Scientist: The target is Dps, the DNA starvation/stationary phase protection protein from Gemmatimonas.

Target sequence: MSNKTDLSTHFHTRIDLPAETRAAMGMILNERLADYLDLERQAKQAHWNVRGARFQQLHELFDATAGLAVGWSDELAERAGQLGVPAEGTLPVIAERSRLSKAPLMVDHADEWVHVVAEALASCANAARANIEEASDADDAITADLLTRITSETDKQLWFVESHLEPEPK

Starting minibinder: SLVKENRSIWLILLYIYYMALFDKNATPEEVEEARQAAERSRQVLRRATRAARRASGGGGGRAARRR

Predicted structure:
Amino acid sequence: MSNKTDLSTHFHTRIDLPAETRAAMGMILNERLADYLDLERQAKQAHWNVRGARFQQLHELFDATAGLAVGWSDELAERAGQLGVPAEGTLPVIAERSRLSKAPLMVDHADEWVHVVAEALASCANAARANIEEASDADDAITADLLTRITSETDKQLWFVESHLEPEPK
Amino acid sequence: SLVKENRSIWLILLYIYYMALFDKNATPEEVEEARQAAERSRQVLRRATRAARRASGGGGGRAARRR
Repeated sequence: MSNKTDLSTHFHTRIDLPAETRAAMGMILNERLADYLDLERQAKQAHWNVRGARFQQLHELFDATAGLAVGWSDELAERAGQLGVPAEGTLPVIAERSRLSKAPLMVDHADEWVHVVAEALASCANAARANIEEASDADDAITADLLTRITSETDKQLWFVESHLEPEPK
Repeated sequence: SLVKENRSIWLILLYIYYMALFDKNATPEEVEEARQAAERSRQVLRRATRAARRASGGGGGRAARRR
């Protein structure tokens, strides 16, 4: 009992998961929170700066991607809060923790923005996918279900973004 | 139970790994050792879980209760 009170479950909850489960799930959720907040910023960078013949489609697609990332980030943060773990989503924390590659500020061609946003989406989804099994192993079916749904929706958005890339020429 | 005990051990080791990951004073070797300790513990948990599921399902095939 007392040796587990050093875990970072700051807030009391009536959720009946063990403190060590709630602390570990909160750390995972805060890791993905940093990724998904960074995704929002990178999608907005692409949204602001895309040019070319596909401007309207890509401008709107990247803005929609950023909007989805806001919603996914909120769900991750709030699940951590439900488990009694503070959400950690300030800009310095994101910069330190995000696993996403750095996005450029400028690119020459619209397809480069498509690659930037696709890579960010893939990095988010692939990390969240691995966490689904961890949440299941932790006996936290609700966090596993949340991560499954967010991963599924992220995969769908990745497909939308990647579908703007041409097949390789013959 | 053995499953619950192994889960608790794994989760504590996983938490320790994340604390090391964000500790500016931790060496890369210390972070990697913590990661591997958590992963070894996770595999012990997974084996215990599979064994517990086999014991409840496999016992049915034996039907030893018919004595």

All structures and mutation effects here are inferred from computed predictions rather than measured.

The first variant is F22Q. In the binder's first helix, Phe22 rests against the target's Met27, Glu31 and Arg97. What does glutamine do?

Colleague: It is predicted to bind more tightly, so this variant becomes the parent for further mutations. Gln22 gives up Met27 but stays against Arg97, hydrogen bonding to both it and Glu31. An amide probably suits these charged neighbours better than a nonpolar ring.

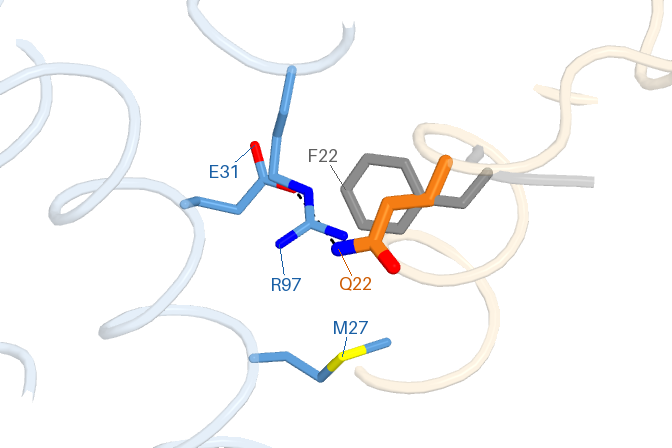
F22Q beside target Met27, Glu31 and Arg97, with the old side chain gray, the new one orange and target residues blue. The close-ups each come from a single predicted structure, whose polar contacts are dashed; only those that persist from model to model count as bonds in the text.

Scientist: Binder Trp10 lies against the target's Glu134, Asp137 and Ala138. How does W10F fare?

Colleague: The mutation is predicted to be deleterious, and the parent stays. Phe10 touches the same residues, while binder Leu14 reaches target Glu134 and binder Tyr18 hydrogen bonds to target Asn131 and Glu134. Those gains apparently cannot replace the broader surface of tryptophan.

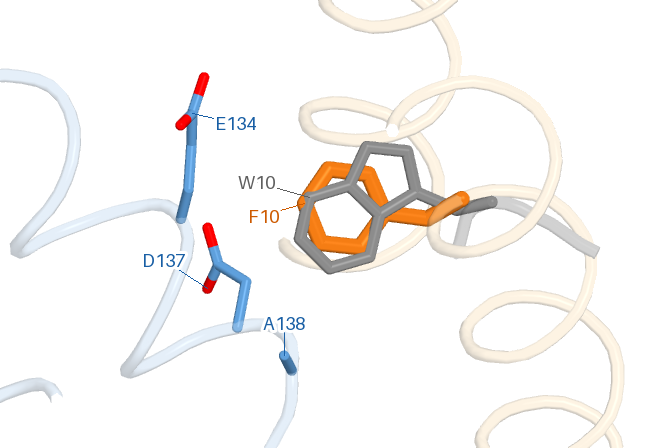
W10F with target Glu134, Asp137 and Ala138.

Scientist: What about Y18M? The binder's tyrosine contacts Met27, Ile28 and Glu31 on a target helix.

Colleague: That is predicted to be neutral and is not carried forward. Met18 retains Met27 and Ile28. Binder Lys24 gains a salt bridge to target Glu96, while binder Gln22 loses target Arg97. A flexible hydrophobic chain seems able to cover this patch adequately.

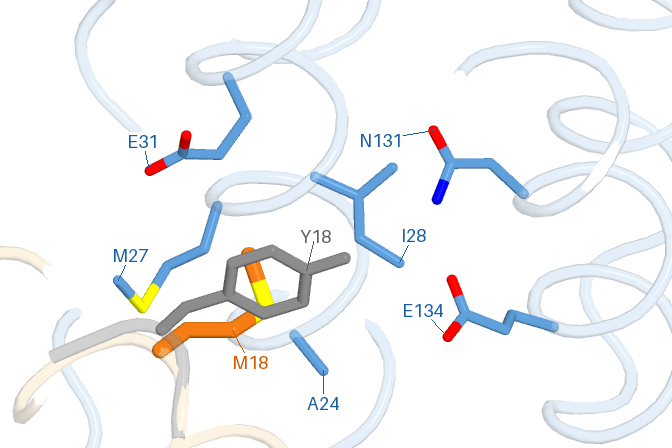
Y18M among target Ala24, Met27, Ile28, Glu31, Asn131 and Glu134.

Scientist: L11T changes a first-helix leucine that sits against target Glu20, Thr21 and Ala138. What happens?

Colleague: The variant is predicted to bind much more weakly, so leucine stays. The binder can no longer be placed reliably on the target. Threonine is shorter, more polar and less favorable in a helix, any of which could matter where leucine spans two target helices.

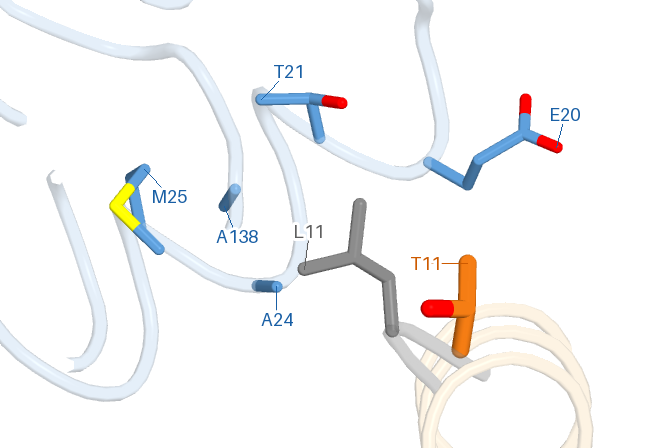
L11T near target Glu20, Thr21, Ala24, Met25 and Ala138.

Scientist: Suppose W10K and Y18I come together, replacing the binder's rings at target Glu134, Asp137 and Ala138 and at Met27, Ile28 and Glu31, respectively?

Colleague: The pair is predicted to be strongly deleterious and is dropped. No dependable arrangement of the complex emerges. Losing tryptophan is a plausible cause, given W10F, but the isoleucine may contribute too.

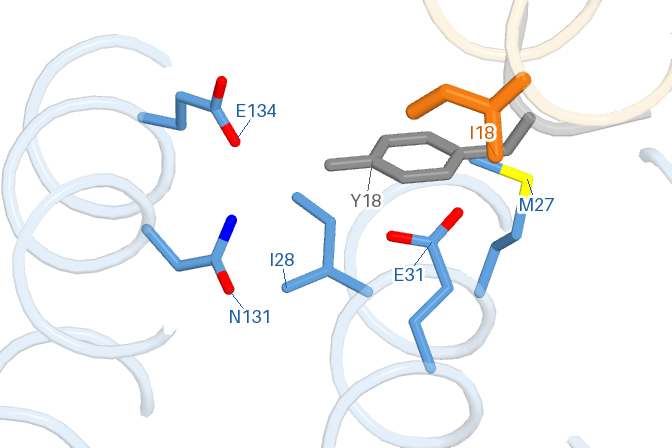
Y18I with target Met27, Ile28, Glu31, Asn131 and Glu134.

Scientist: In the binder's second helix, Arg42 forms salt bridges with target Glu133 and Asp137. What is the effect of R42A?

Colleague: It is predicted to bind more weakly than the parent, which is retained. Ala42 makes no consistent contact, and binder Gln22 loses its hydrogen bond to target Arg97. The acidic patch likely favors a long, positively charged partner.

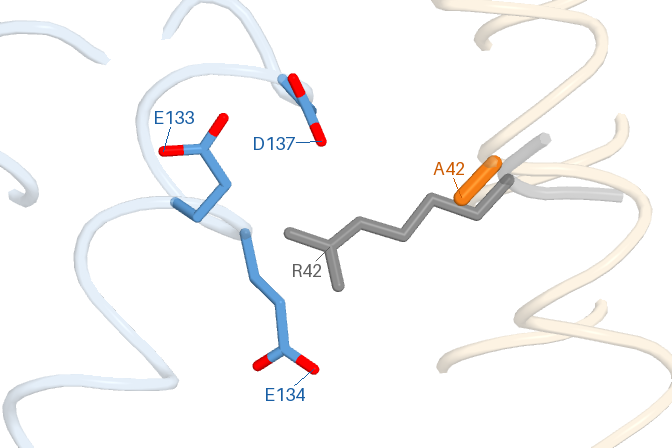
R42A opposite target Glu133, Glu134 and Asp137.

Scientist: How about W10F with I12N? Binder Trp10 covers target Glu134, Asp137 and Ala138, whereas binder Ile12 only grazes target Leu7 and Glu20.

Colleague: Together they are predicted to be deleterious, and neither is kept. Phe10 holds the same partners, Asn12 has no lasting contact, and binder Gln22 loses its bond to target Arg97. Binder Leu14 and Tyr18 gain the contacts seen with W10F alone. The similar outcome suggests that the smaller ring accounts for much of the loss.

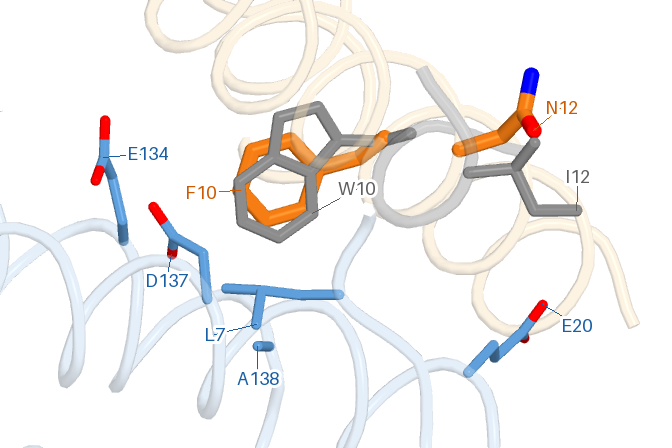
W10F and I12N with target Leu7, Glu20, Glu134, Asp137 and Ala138.

Scientist: Binder Gln22 hydrogen bonds to target Glu31 and Arg97. What does Q22N do?

Colleague: This variant is predicted to bind far more weakly, so glutamine remains. The binder adopts a different pose, with Asn22 merely brushing target Glu88. Asparagine has the same amide on a chain one carbon shorter, so reach may matter as well as polarity.

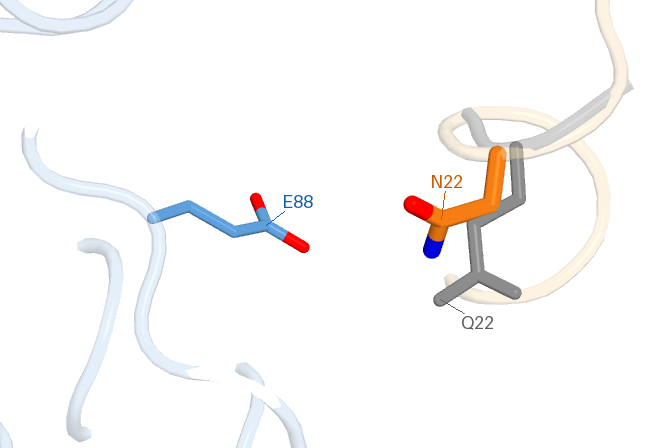
Q22N near target Glu88, with the old binder superimposed on the new pose.

Scientist: Early in the binder's first helix, Arg7 hydrogen bonds to the backbone of target Asp137 and lies along Ala138 and Asp139. And with R7A?

Colleague: The mutation is predicted to be highly deleterious and is discarded. Ala7 has no stable contact with the target. Binder Tyr18 gains hydrogen bonds to target Asn131 and Glu134, while binder Gln22 loses its bond to target Arg97. Arginine probably anchors the binder at the end of a target helix, beyond a methyl group's reach.

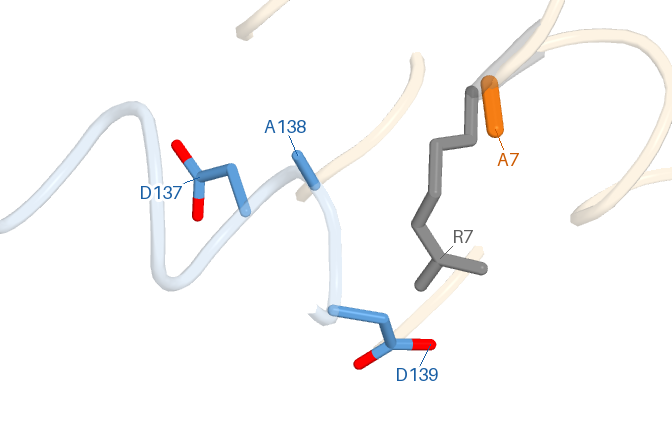
R7A beside target Asp137, Ala138 and Asp139.

Scientist: Take L11P with R46D. Binder Leu11 meets target Glu20, Thr21 and Ala138, and Arg46, in the binder's second helix, forms salt bridges to target Glu133 and Asp137. What follows?

Colleague: Much weaker binding is predicted, with no trustworthy pose, and the parent stands. Proline could disrupt the first helix, and aspartate could repel the acidic patch. Their effects cannot be separated here.

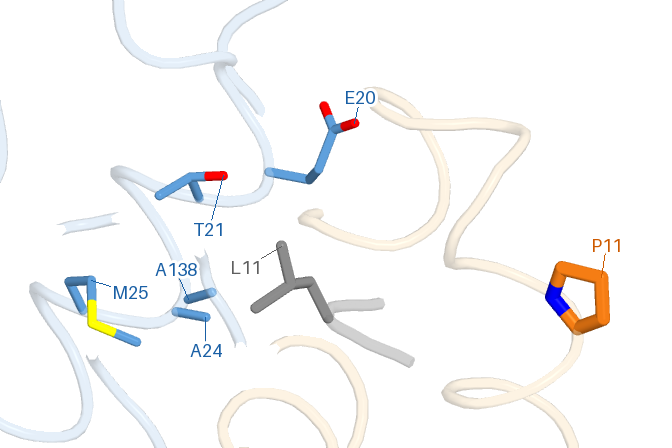
L11P with target Glu20, Thr21, Ala24, Met25 and Ala138, the variant superimposed on the parent's pose.

Scientist: Another variant combines W10F and Q22H. Binder Trp10 touches target Glu134, Asp137 and Ala138, and binder Gln22 bonds to target Glu31 and Arg97. How does it compare?

Colleague: It is predicted to bind more weakly and is set aside. Phe10 keeps its neighbours, and His22 touches both of glutamine's partners but hydrogen bonds only to Glu31. Binder Tyr18 adds a bond to target Asn131, and binder Arg42 settles against target Asp137. W10F alone fares similarly, so histidine is not clearly responsible.

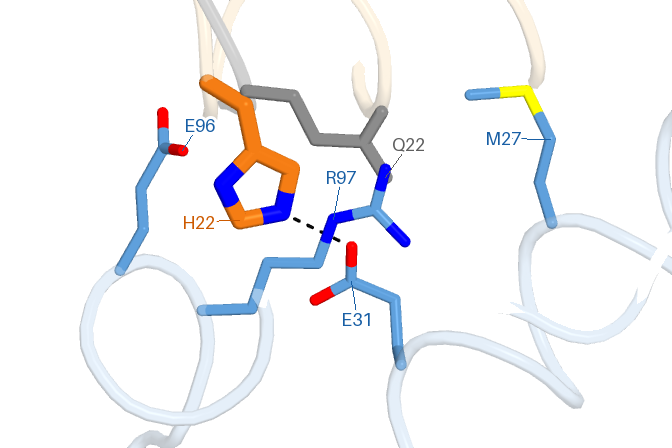
Q22H among target Met27, Glu31, Glu96 and Arg97.

Scientist: What of L21Y plus R42K? Leu21, in the binder's first helix, skims target Arg99, while binder Arg42 pairs with target Glu133 and Asp137.

Colleague: The combination is predicted to be strongly deleterious, leaving the parent unchanged. Tyr21 leans on Arg99, but Lys42 only just reaches the acids, without salt bridges. Binder Met19 and Arg46 add contacts with target Lys4 and Glu133, respectively. Lysine may lack the geometry of arginine's forked tip, though the tyrosine could also be costly.

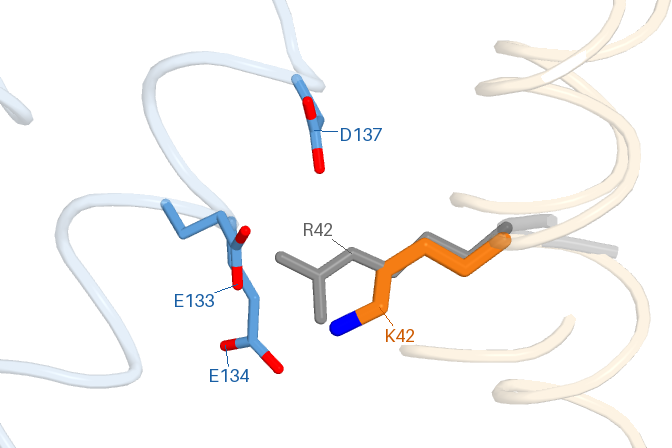
R42K facing target Glu133, Glu134 and Asp137.

Scientist: What of Y18F plus R46H? Binder Tyr18 lies on target Met27, Ile28 and Glu31, while binder Arg46 pairs with target Glu133 and Asp137.

Colleague: The combination is predicted to be beneficial, and both mutations join F22Q in the new parent. Phe18 keeps tyrosine's contacts. His46 replaces the salt bridges with a hydrogen bond and close contact to Asp137, and binder Gln22 loses its bond to target Glu31. The tyrosine hydroxyl seems dispensable and histidine may fit neatly against Asp137, but neither mutation can be credited alone.

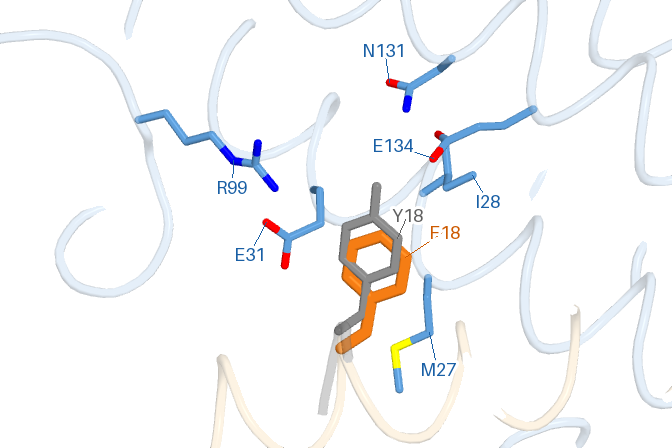
Y18F with target Met27, Ile28, Glu31, Arg99, Asn131 and Glu134.

Scientist: In this parent, Leu11 nestles among target Glu20, Thr21, Ala24 and Ala138. How does L11V do?

Colleague: With valine, the design is predicted to bind more weakly, so leucine is retained. Val11 keeps Glu20 and Ala138 but loses Thr21 and Ala24. Binder Ile12 now presses against target Glu20, while binder Ser8 no longer does. Like threonine, valine branches near the backbone and is probably too short to fill this site.

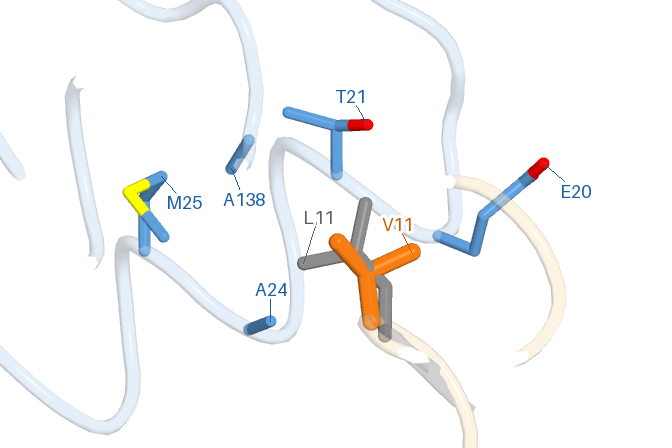
L11V among target Glu20, Thr21, Ala24, Met25 and Ala138.

Scientist: And W10F in this parent, where the tryptophan still covers target Glu134, Asp137 and Ala138?

Colleague: Here it is predicted to be severely deleterious and is rejected. Phe10 retains only Glu134. Binder Leu11 loses target Ala24 and Ala138, and binder Ser8 loses its close fit to target Glu20. Binder Tyr17 does gain a hydrogen bond to target Arg99, and binder Arg42 rests against target Glu133 and Asp137. The larger ring may help seat the neighbouring stretch of helix.

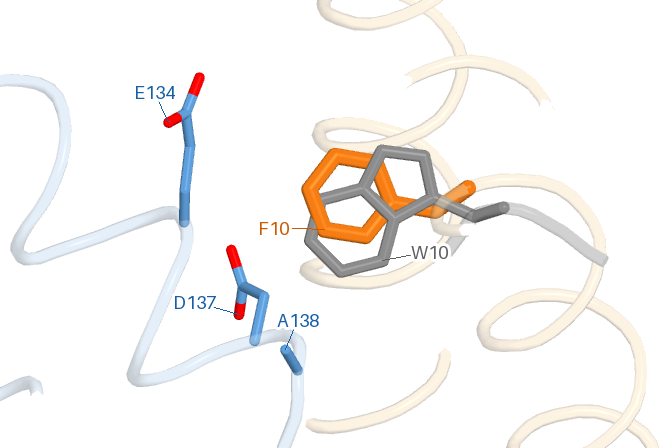
W10F alongside target Glu134, Asp137 and Ala138.

Scientist: Consider L21M with R42K. Binder Leu21 lightly contacts target Arg99, and binder Arg42 has a salt bridge to target Asp137. What is the result?

Colleague: The variant is predicted to bind more weakly and is not adopted. Met21 makes only glancing contact with target Glu31 and Arg99, as does Lys42 with target Glu133, Glu134 and Asp137. Binder Tyr15 loses its bond to the backbone of target Asp6. Again charge alone appears insufficient at position 42, although R42K never appears by itself.

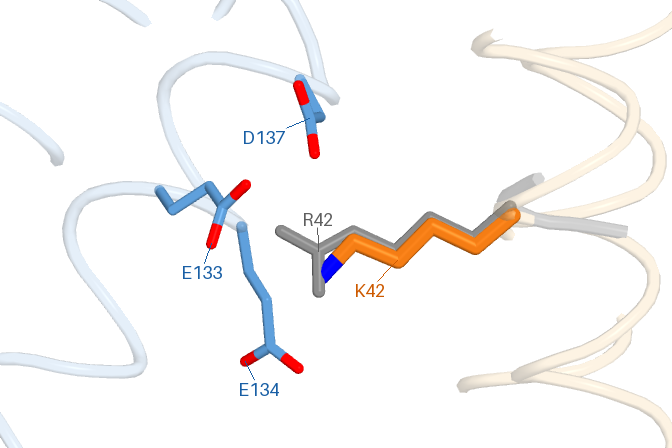
R42K near target Glu133, Glu134 and Asp137.

Scientist: What happens with R7Y and Y15L? Binder Arg7 bonds to the target backbone at Asp137 and touches Ala138 and Asp139. Binder Tyr15 bonds to the target backbone at Asp6 and Ser8, and contacts Leu7, Ser8, Ala23 and Met27.

Colleague: This variant is predicted to bind far more weakly, so the parent stays. Its placement is too uncertain to assign contacts. Leucine's side chain cannot hydrogen bond, and tyrosine may not reproduce arginine's grip, so either or both backbone attachments could be lost.

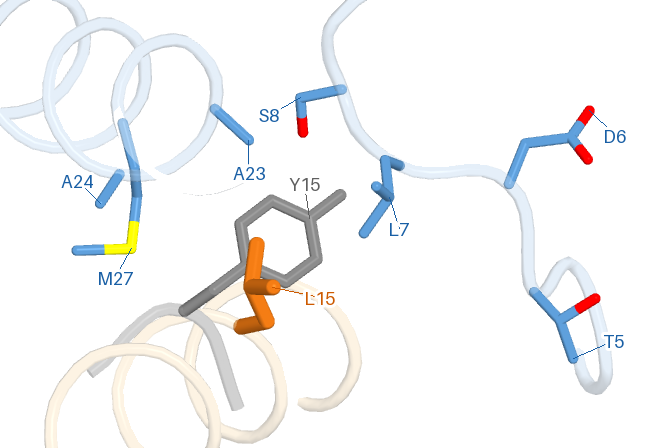
Y15L with target Thr5, Asp6, Leu7, Ser8, Ala23, Ala24 and Met27.

Scientist: Which design is best overall?

Colleague: The one carrying F22Q, Y18F and R46H. It is predicted to bind much more tightly than the starting design, with a confidently modelled interface.

Its sequence is: SLVKENRSIWLILLYIYFMALQDKNATPEEVEEARQAAERSRQVLHRATRAARRASGGGGGRAARRR

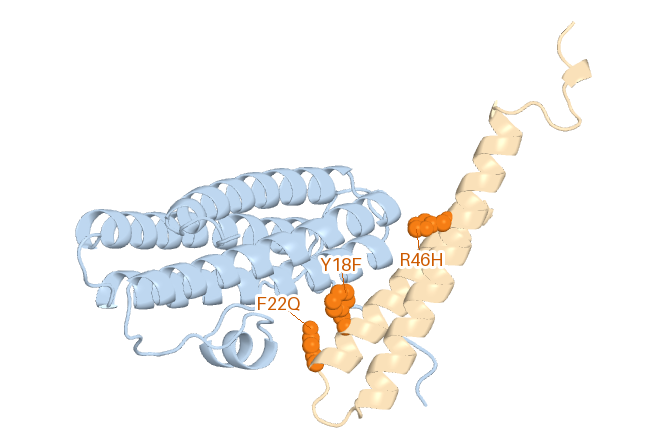
The final complex, with the target pale blue, the binder pale orange and side chains that differ from the start as orange spheres.

Scientist: So what does this target want from a binder?

Colleague: The predictions favor a first helix with arginine at 7 to reach the backbone of target Asp137, a broad tryptophan at 10, and leucine at 11 spanning two target helices. Binder Tyr15 bonds to a target loop, while binder Ser8 and Met19 meet target Glu20 and Met27, though no variant isolates their contributions.

Position 18 suits a hydrophobic side chain over target Met27 and Ile28, with no apparent need for a hydroxyl. Position 22 favors glutamine, long and polar, near target Arg97, even though its hydrogen bonds do not persist in the final design. On the second helix, the predictions favor Arg42 and a hydrogen-bonding partner for target Asp137 at 46, where histidine is supported only together with Phe18.

They disfavor shrinking Trp10, putting short branched residues at 11, shortening Gln22, and trimming Arg7 or Arg42 to alanine. Proline at 11, lysine at 42 and aspartate at 46 also look best avoided, though that evidence comes from paired mutations.